Engineer: The site on this DUF7793 domain-containing protein mixes acidic and basic side chains with small nonpolar patches, spread over helices, strands and loops. How does an antibody Fv cover the greasy parts while accommodating the charges?

The target sequence is: MDCGHLSFIANSNIILLRIEANYYMEQADSLSVRKNLRILAAQKESPVYLLVDMRQIKGASAAGRKVFADKEEPLAEVCALWVKSPLSKLLGNFLLGINKPVFPAAVFKQKEKAIAWIQEQIKE

The starting Fv is: VH: QVQLQESGPGLVKPSETLSLTCTVSGGSIDDYYLSWIRQPPGKGLEWIGYIFDSEFARYNPSLKSRVTISVDTAKNQFSLNLNSVTAADTAVYYCARTRYPLFLRAYYRYRTDVWGQGTPVTVSS VL: DIVMTQSPLSLPVTPGEPASMSCRSSQSLSHRHWGNRLDWYLQKPGQSPQLLIYLASKRASGVSDRFSGSGSGTNFTLKISRVEAEDVGVYYCMQSRQRIRTFGPGTKVDIK

A model of the two together, with the target as the first chain:
Amino acid sequence: MDCGHLSFIANSNIILLRIEANYYMEQADSLSVRKNLRILAAQKESPVYLLVDMRQIKGASAAGRKVFADKEEPLAEVCALWVKSPLSKLLGNFLLGINKPVFPAAVFKQKEKAIAWIQEQIKE
Amino acid sequence: QVQLQESGPGLVKPSETLSLTCTVSGGSIDDYYLSWIRQPPGKGLEWIGYIFDSEFARYNPSLKSRVTISVDTAKNQFSLNLNSVTAADTAVYYCARTRYPLFLRAYYRYRTDVWGQGTPVTVSS
Amino acid sequence: DIVMTQSPLSLPVTPGEPASMSCRSSQSLSHRHWGNRLDWYLQKPGQSPQLLIYLASKRASGVSDRFSGSGSGTNFTLKISRVEAEDVGVYYCMQSRQRIRTFGPGTKVDIK
Repeated sequence: MDCGHLSFIANSNIILLRIEANYYMEQADSLSVRKNLRILAAQKESPVYLLVDMRQIKGASAAGRKVFADKEEPLAEVCALWVKSPLSKLLGNFLLGINKPVFPAAVFKQKEKAIAWIQEQIKE
Repeated sequence: QVQLQESGPGLVKPSETLSLTCTVSGGSIDDYYLSWIRQPPGKGLEWIGYIFDSEFARYNPSLKSRVTISVDTAKNQFSLNLNSVTAADTAVYYCARTRYPLFLRAYYRYRTDVWGQGTPVTVSS
Repeated sequence: DIVMTQSPLSLPVTPGEPASMSCRSSQSLSHRHWGNRLDWYLQKPGQSPQLLIYLASKRASGVSDRFSGSGSGTNFTLKISRVEAEDVGVYYCMQSRQRIRTFGPGTKVDIK
């Protein structure tokens, strides 16, 4: 995927999506993420949990953001958005707030807090 | 509305390869389990195998040495090849497209099964 | 492989009355996340199989509420609260707990 890379966080079903620096997400990019996550979920026959490193993202189109909040075609069981600055945090909140997804989603400044939050969602 | 249709020869000689194709119209084959199932005359259903999204396949252990399932995404089709057939392979062959739940929260309404009509295949000399 | 058995193999029924049939598996079908990975199919005479119940108890879209599934682990039951003539056919259970799927032998439901 041109927009970033998927990798498992060790010994878990938590998948890290690292978005490329200065990348602008279009709908096709978001749909590609969805496709790859579904392949991984089917291979594990288990829910997957998404951590998005968007600290260096340039932006995302309205159509690209809608894919992340689609109630009929969810990306993951939960989604944590990892941001760096107040501006990227505002973008993260905007991305999820308008389309309020059917799955838990939240924004974090620290990777460790995002992972801990995902782990709490798994236990719930 | 999604429809599946099996096609292929109805008569195959022993020791030859049975080749069947399932054409999917009105819907996608991406993000689905694409399966073959057969039913010998007067007997129950036997699962042959599936392929998921052109990425991985699983086969009935009793058949796995002889069976291959493949996908042609350009034609929206998937196929069954069964090598070295005998009279025991005489059956009606069904294709099916299934979406299983992948998420706990809202995905249960996406369980869908669409089956073809079935195609009879006789293995005879 | 998980071996599936069904009983009875033949079930004569009278329209308007309830009917019940069983499915048993050689290993637990319980999944940590999904519950019990057991499906029920009906094959009417001359037709392809159709999904009735998935995850042991969830009705497929368009399936009458006369059908209900129950059970857990290795023992499962399909019930028809009030049999209709169109319910005639063979009922198969199938497990999807393992990547290698297996069907039961079927319960043939006929009018007496």

Analyst: Every structure and binding effect here is predicted by computation, with no experimental measurement behind it. H: and L: mark the binder's heavy and light chains, each numbered sequentially, and residues without a prefix belong to the target.

In the starting model, CDR-H2 lies against the helix bearing I39, A42 and Q43. CDR-H3 reaches the stretch from P74 to E77, and the light chain meets the loop from E45 to P47. Each candidate is compared with the parent, the best design up to that point.

Engineer: Take H:L102P in CDR-H3. The leucine only grazes R38, A42, S46 and P47. What does proline do?

Analyst: Predicted binding is weaker, so the parent stays. The complex is too uncertain to assign new contacts. Proline restricts the backbone, which may not suit the loop in this parent, but the leucine's faint contacts offer little explanation.

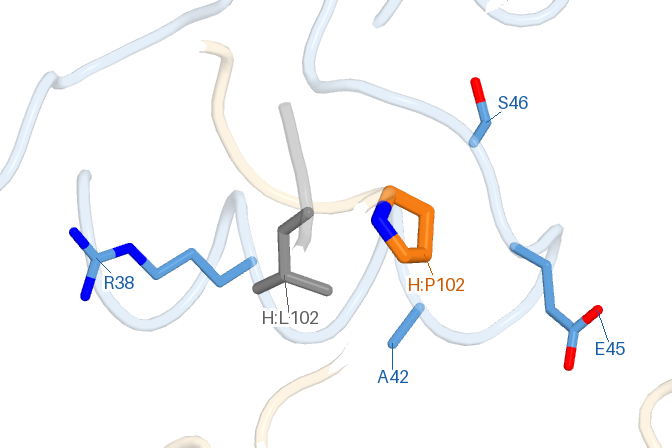
H:L102P is shown with the old side chain in gray, the new one in orange, and target residues R38, A42, E45 and S46 in blue. Throughout, dashed lines are the polar contacts of just the one model drawn; the text follows the consensus of the predictions, so the two can differ.

Engineer: What about H:D31W+H:R99D? H:D31 in CDR-H1 rests against R38 and forms a salt bridge with it, though it is also near the like-charged E73. H:R99 in CDR-H3 has its own like-charged neighbor in R38.

Analyst: The pair ranks worse, with no dependable model of the interface. Tryptophan cannot keep the salt bridge, which may outweigh any relief from repulsion, but the effects of the two replacements cannot be separated.

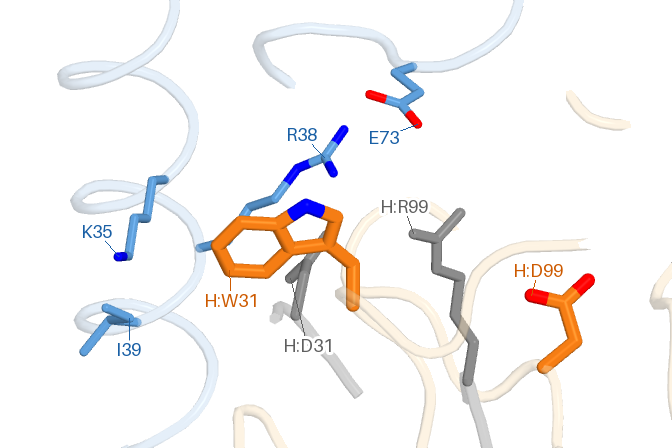
H:D31W+H:R99D appears with target residues K35, R38, I39 and E73.

Engineer: H:F103 in CDR-H3 lies across P74, L75, A76 and E77. How does H:F103L fare?

Analyst: Computed binding goes down, and the binder's placement becomes uncertain. Leucine is still hydrophobic, so greasiness alone seems insufficient. A broad, flat ring probably covers this stretch better than a smaller, branched side chain.

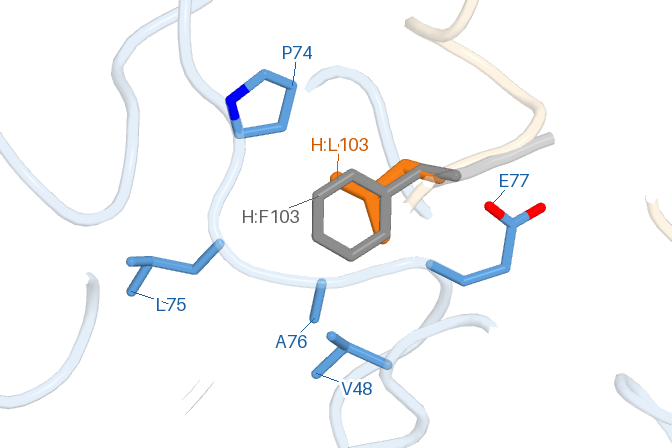
H:F103L is drawn beside target residues V48, P74, L75, A76 and E77.

Engineer: In CDR-H2, H:F56 leans on A42 and Q43. What happens with H:F56Y?

Analyst: The prediction is essentially unchanged, and phenylalanine stays. Tyrosine touches the same residues, suggesting that the ring does the work and the hydroxyl adds little.

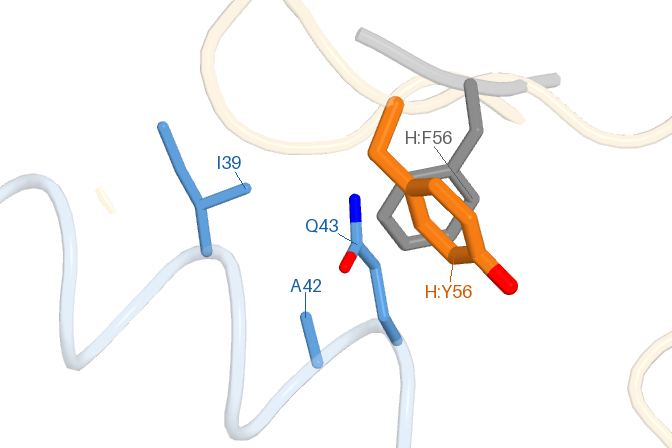
H:F56Y is shown at target residues I39, A42 and Q43.

Engineer: And H:F56Q, putting an amide in place of that ring on A42 and Q43?

Analyst: It comes out behind in the prediction. No reliable arrangement emerges, but a flexible, polar glutamine is plausibly a poor substitute for a flat surface against the helix.

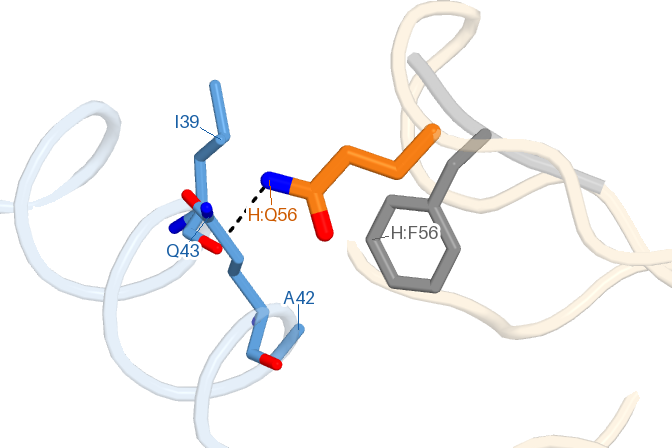
H:F56Q appears alongside target residues I39, A42 and Q43.

Engineer: H:L104 in CDR-H3 touches P47 and E77, with a backbone hydrogen bond to E77. What does H:L104R give?

Analyst: Predicted binding is much stronger, and this becomes the parent. Arginine keeps the backbone bond, adds a salt bridge to E77, and hydrogen-bonds to the backbone of Q121 and E124. The likely reason is that its long side chain brings a positive charge to an acid that leucine could only touch, while also reaching the target's C-terminal end.

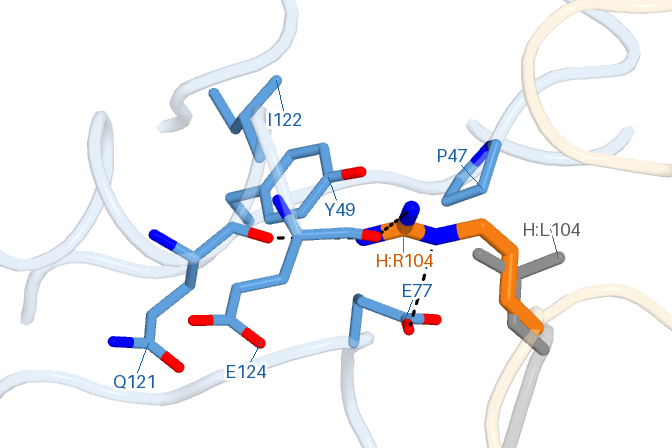
H:L104R is shown among target residues P47, Y49, E77, Q121, I122 and E124.

Engineer: Consider H:R104N+H:Y108V, both in CDR-H3. The arginine has those bonds to E77, Q121 and E124, and the tyrosine sits against P74.

Analyst: The predicted effect is strongly negative, and the new contacts cannot be read with confidence. Asparagine lacks arginine's charge and reach, while valine offers less surface for P74. Either loss could matter, or both.

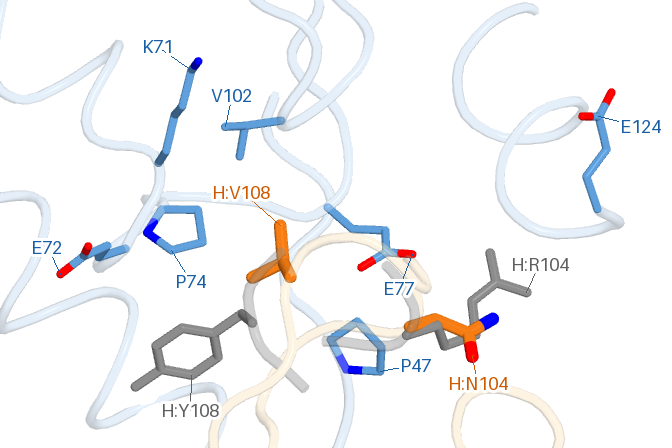
H:R104N+H:Y108V is drawn with target residues P47, K71, E72, P74, E77, V102 and E124.

Engineer: How about H:F56V, a small hydrophobic residue where the ring meets A42 and Q43?

Analyst: That ranks worse. Valine still touches Q43 but no longer A42. Elsewhere, H:Y33 loses a hydrogen bond to the A42 backbone, H:F103 loses contact with E77, and H:R104 loses its bond to Q121. Valine may be too short to seat the binder as the ring does.

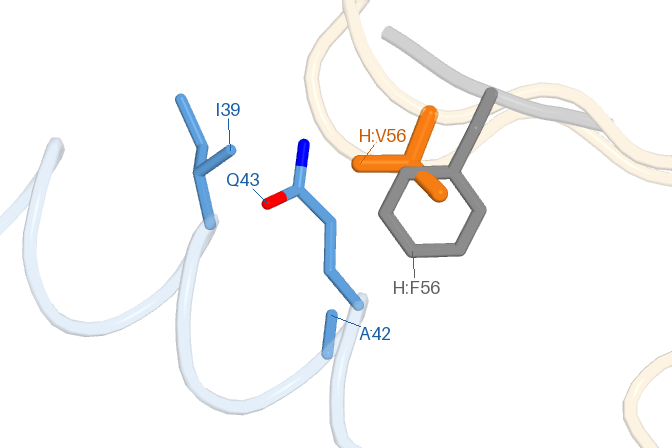
H:F56V is shown near target residues I39, A42 and Q43.

Engineer: In CDR-L3, L:R99 hydrogen-bonds to the backbone of Q43. What is the effect of L:R99F?

Analyst: Computed binding goes up, and the replacement is carried forward. Phenylalanine lies against K44 and E45, while H:R58 now bonds to the Q43 backbone, although H:R104 lets go of Q121. The ring probably uses the nonpolar portions of these charged residues, and Q43 still has a partner. Removing a positive charge near K44 may also help.

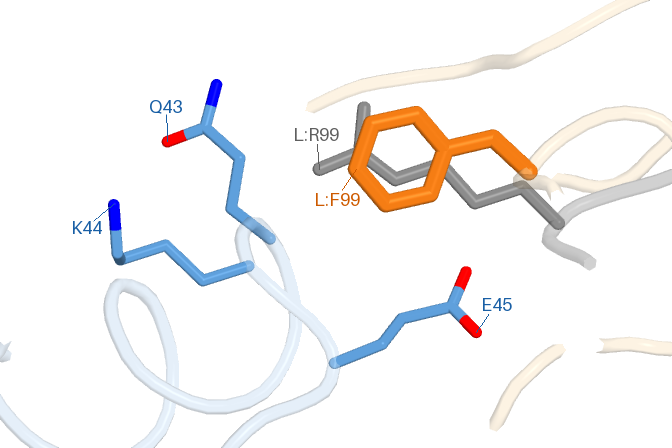
L:R99F appears with target residues Q43, K44 and E45.

Engineer: In this parent, H:F56 covers I39 as well as A42 and Q43. What does H:F56P do?

Analyst: It falls far behind in the prediction, leaving no trustworthy picture of the complex. Proline removes the aromatic surface, as glutamine and valine do, and may also distort CDR-H2.

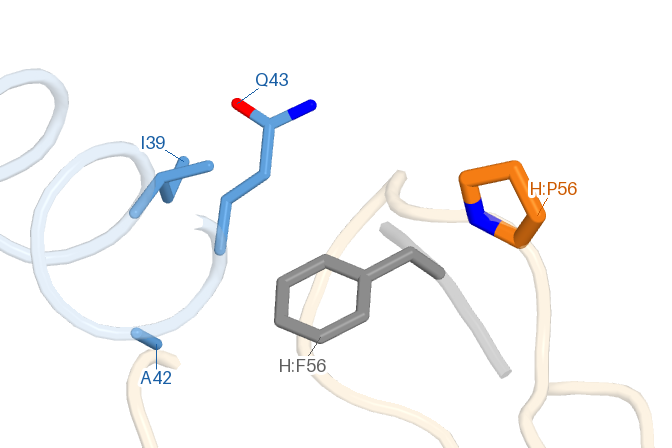
H:F56P is drawn next to target residues I39, A42 and Q43.

Engineer: What about H:Y100F+H:L102P in CDR-H3? H:Y100 has no consistent contact with the target, and H:L102 now rests on A41 and A42.

Analyst: The predicted effect is positive, making this the new parent. H:F100 still has no regular partner, and H:P102 only brushes P47 and V48. However, H:F103 gains contact with V48, and H:R99 gains a salt bridge to E73 while coming near the like-charged R38. H:Y33 loses its hold on A42, and H:R104 loses a hydrogen bond to Y49.

The benefit may be indirect, through a reshaped loop. Proline alone ranks worse in the starting design, but both the parent and the accompanying replacement differ here, so neither replacement can take the credit.

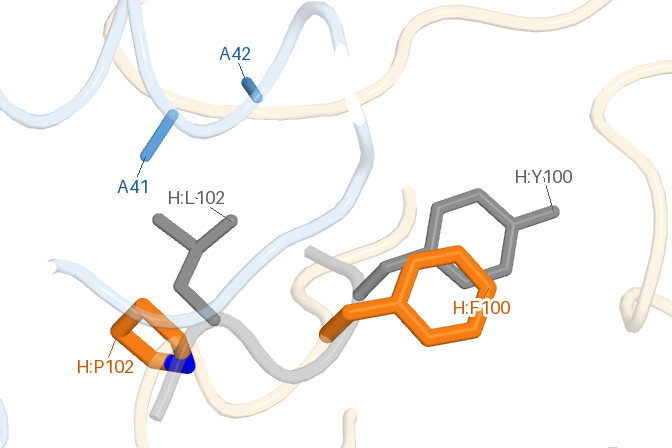
H:Y100F+H:L102P is shown with target residues A41 and A42.

Engineer: H:F52 in CDR-H2 sits against I39 and A42. How does H:F52S compare?

Analyst: Predicted binding weakens. Serine makes no lasting contact, H:E55 loses I39, and H:F56 loses A42. H:D31 gains a salt bridge to K35 and H:Y33 regains its hold on A42, but these apparently fail to compensate. The ring likely both covers the nonpolar patch and supports its neighbors.

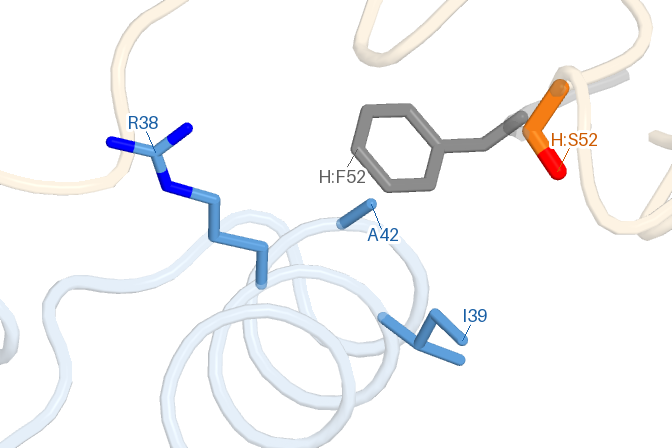
H:F52S appears beside target residues R38, I39 and A42.

Engineer: In CDR-L1, L:W34 touches S46 and P47 and hydrogen-bonds to the E45 backbone. What comes of L:W34T?

Analyst: It ranks about level, so tryptophan stays. Threonine keeps only the P47 contact. H:Y33 engages A42 and H:Y50 settles against E45, while the bridge from H:R99 to E73 disappears, as do the contacts of H:F103 with P74 and H:R104 with P47. These gains and losses may roughly cancel.

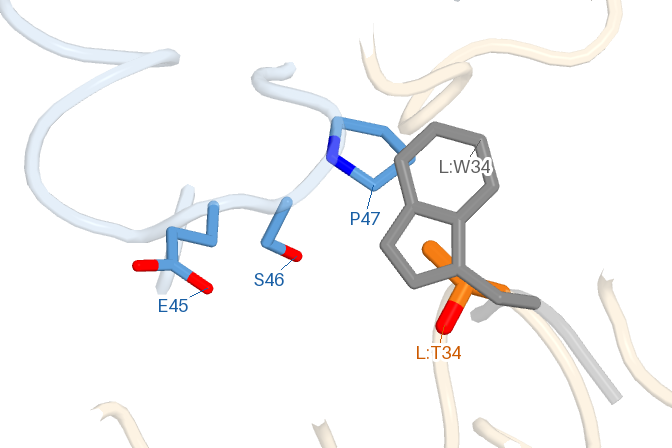
L:W34T is shown with target residues E45, S46 and P47.

Engineer: And H:R104W? The arginine now touches P47, E77 and I122, holds E77 by a salt bridge and a backbone hydrogen bond, and bonds to the I122 backbone.

Analyst: Computed binding goes down, so the parent is kept. Tryptophan lies instead along P74, L75 and A76, bonding to the P74 backbone. H:F103 loses V48 and L:H33 loses a hydrogen bond to N13, although H:D31 gains contacts with K35 and R38, and H:Y33 bonds to A42. As with leucine, nonpolar bulk seems a poor substitute for pairing with the charge of E77.

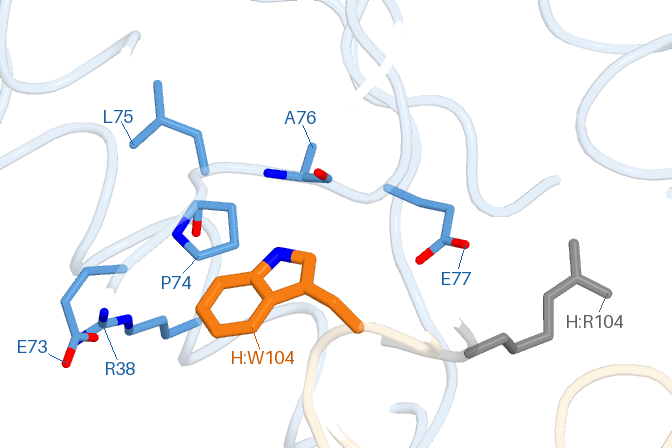
H:R104W is shown with the old binder laid onto the new pose, near target residues R38, E73, P74, L75, A76 and E77.

Engineer: Which design is best overall, and what does this target want?

Analyst: The best carries H:Y100F+H:L102P+H:L104R+L:R99F. It ranks far better than the start, with moderate confidence in its predicted interface.

Its sequence is: VH: QVQLQESGPGLVKPSETLSLTCTVSGGSIDDYYLSWIRQPPGKGLEWIGYIFDSEFARYNPSLKSRVTISVDTAKNQFSLNLNSVTAADTAVYYCARTRFPPFRRAYYRYRTDVWGQGTPVTVSS VL: DIVMTQSPLSLPVTPGEPASMSCRSSQSLSHRHWGNRLDWYLQKPGQSPQLLIYLASKRASGVSDRFSGSGSGTNFTLKISRVEAEDVGVYYCMQSRQFIRTFGPGTKVDIK

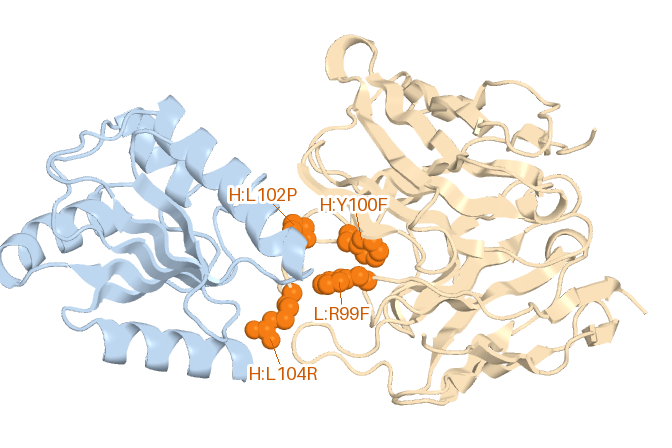
The whole final complex has the target in pale blue, the binder in pale orange, and side chains that differ from the start as orange spheres.

Analyst: The predictions favor a long, positive side chain at H:104, with arginine joining H:R105 at E77. They also favor aromatic rings: H:F103 across P74 to E77, H:F52 and either phenylalanine or tyrosine at H:56 on the I39 to Q43 helix face, and L:F99 against K44 and E45.

Around these, the model pairs H:D31 with R38, H:R99 with E73, and L:R37 and L:R101 with E45, though no candidate isolates those salt bridges. L:34 tolerates threonine, and proline at H:102 is favored only alongside H:F100 in the later parent. The predictions argue against uncharged residues at H:104 and against giving up the rings at H:52, H:56 or H:103, especially for proline at H:56.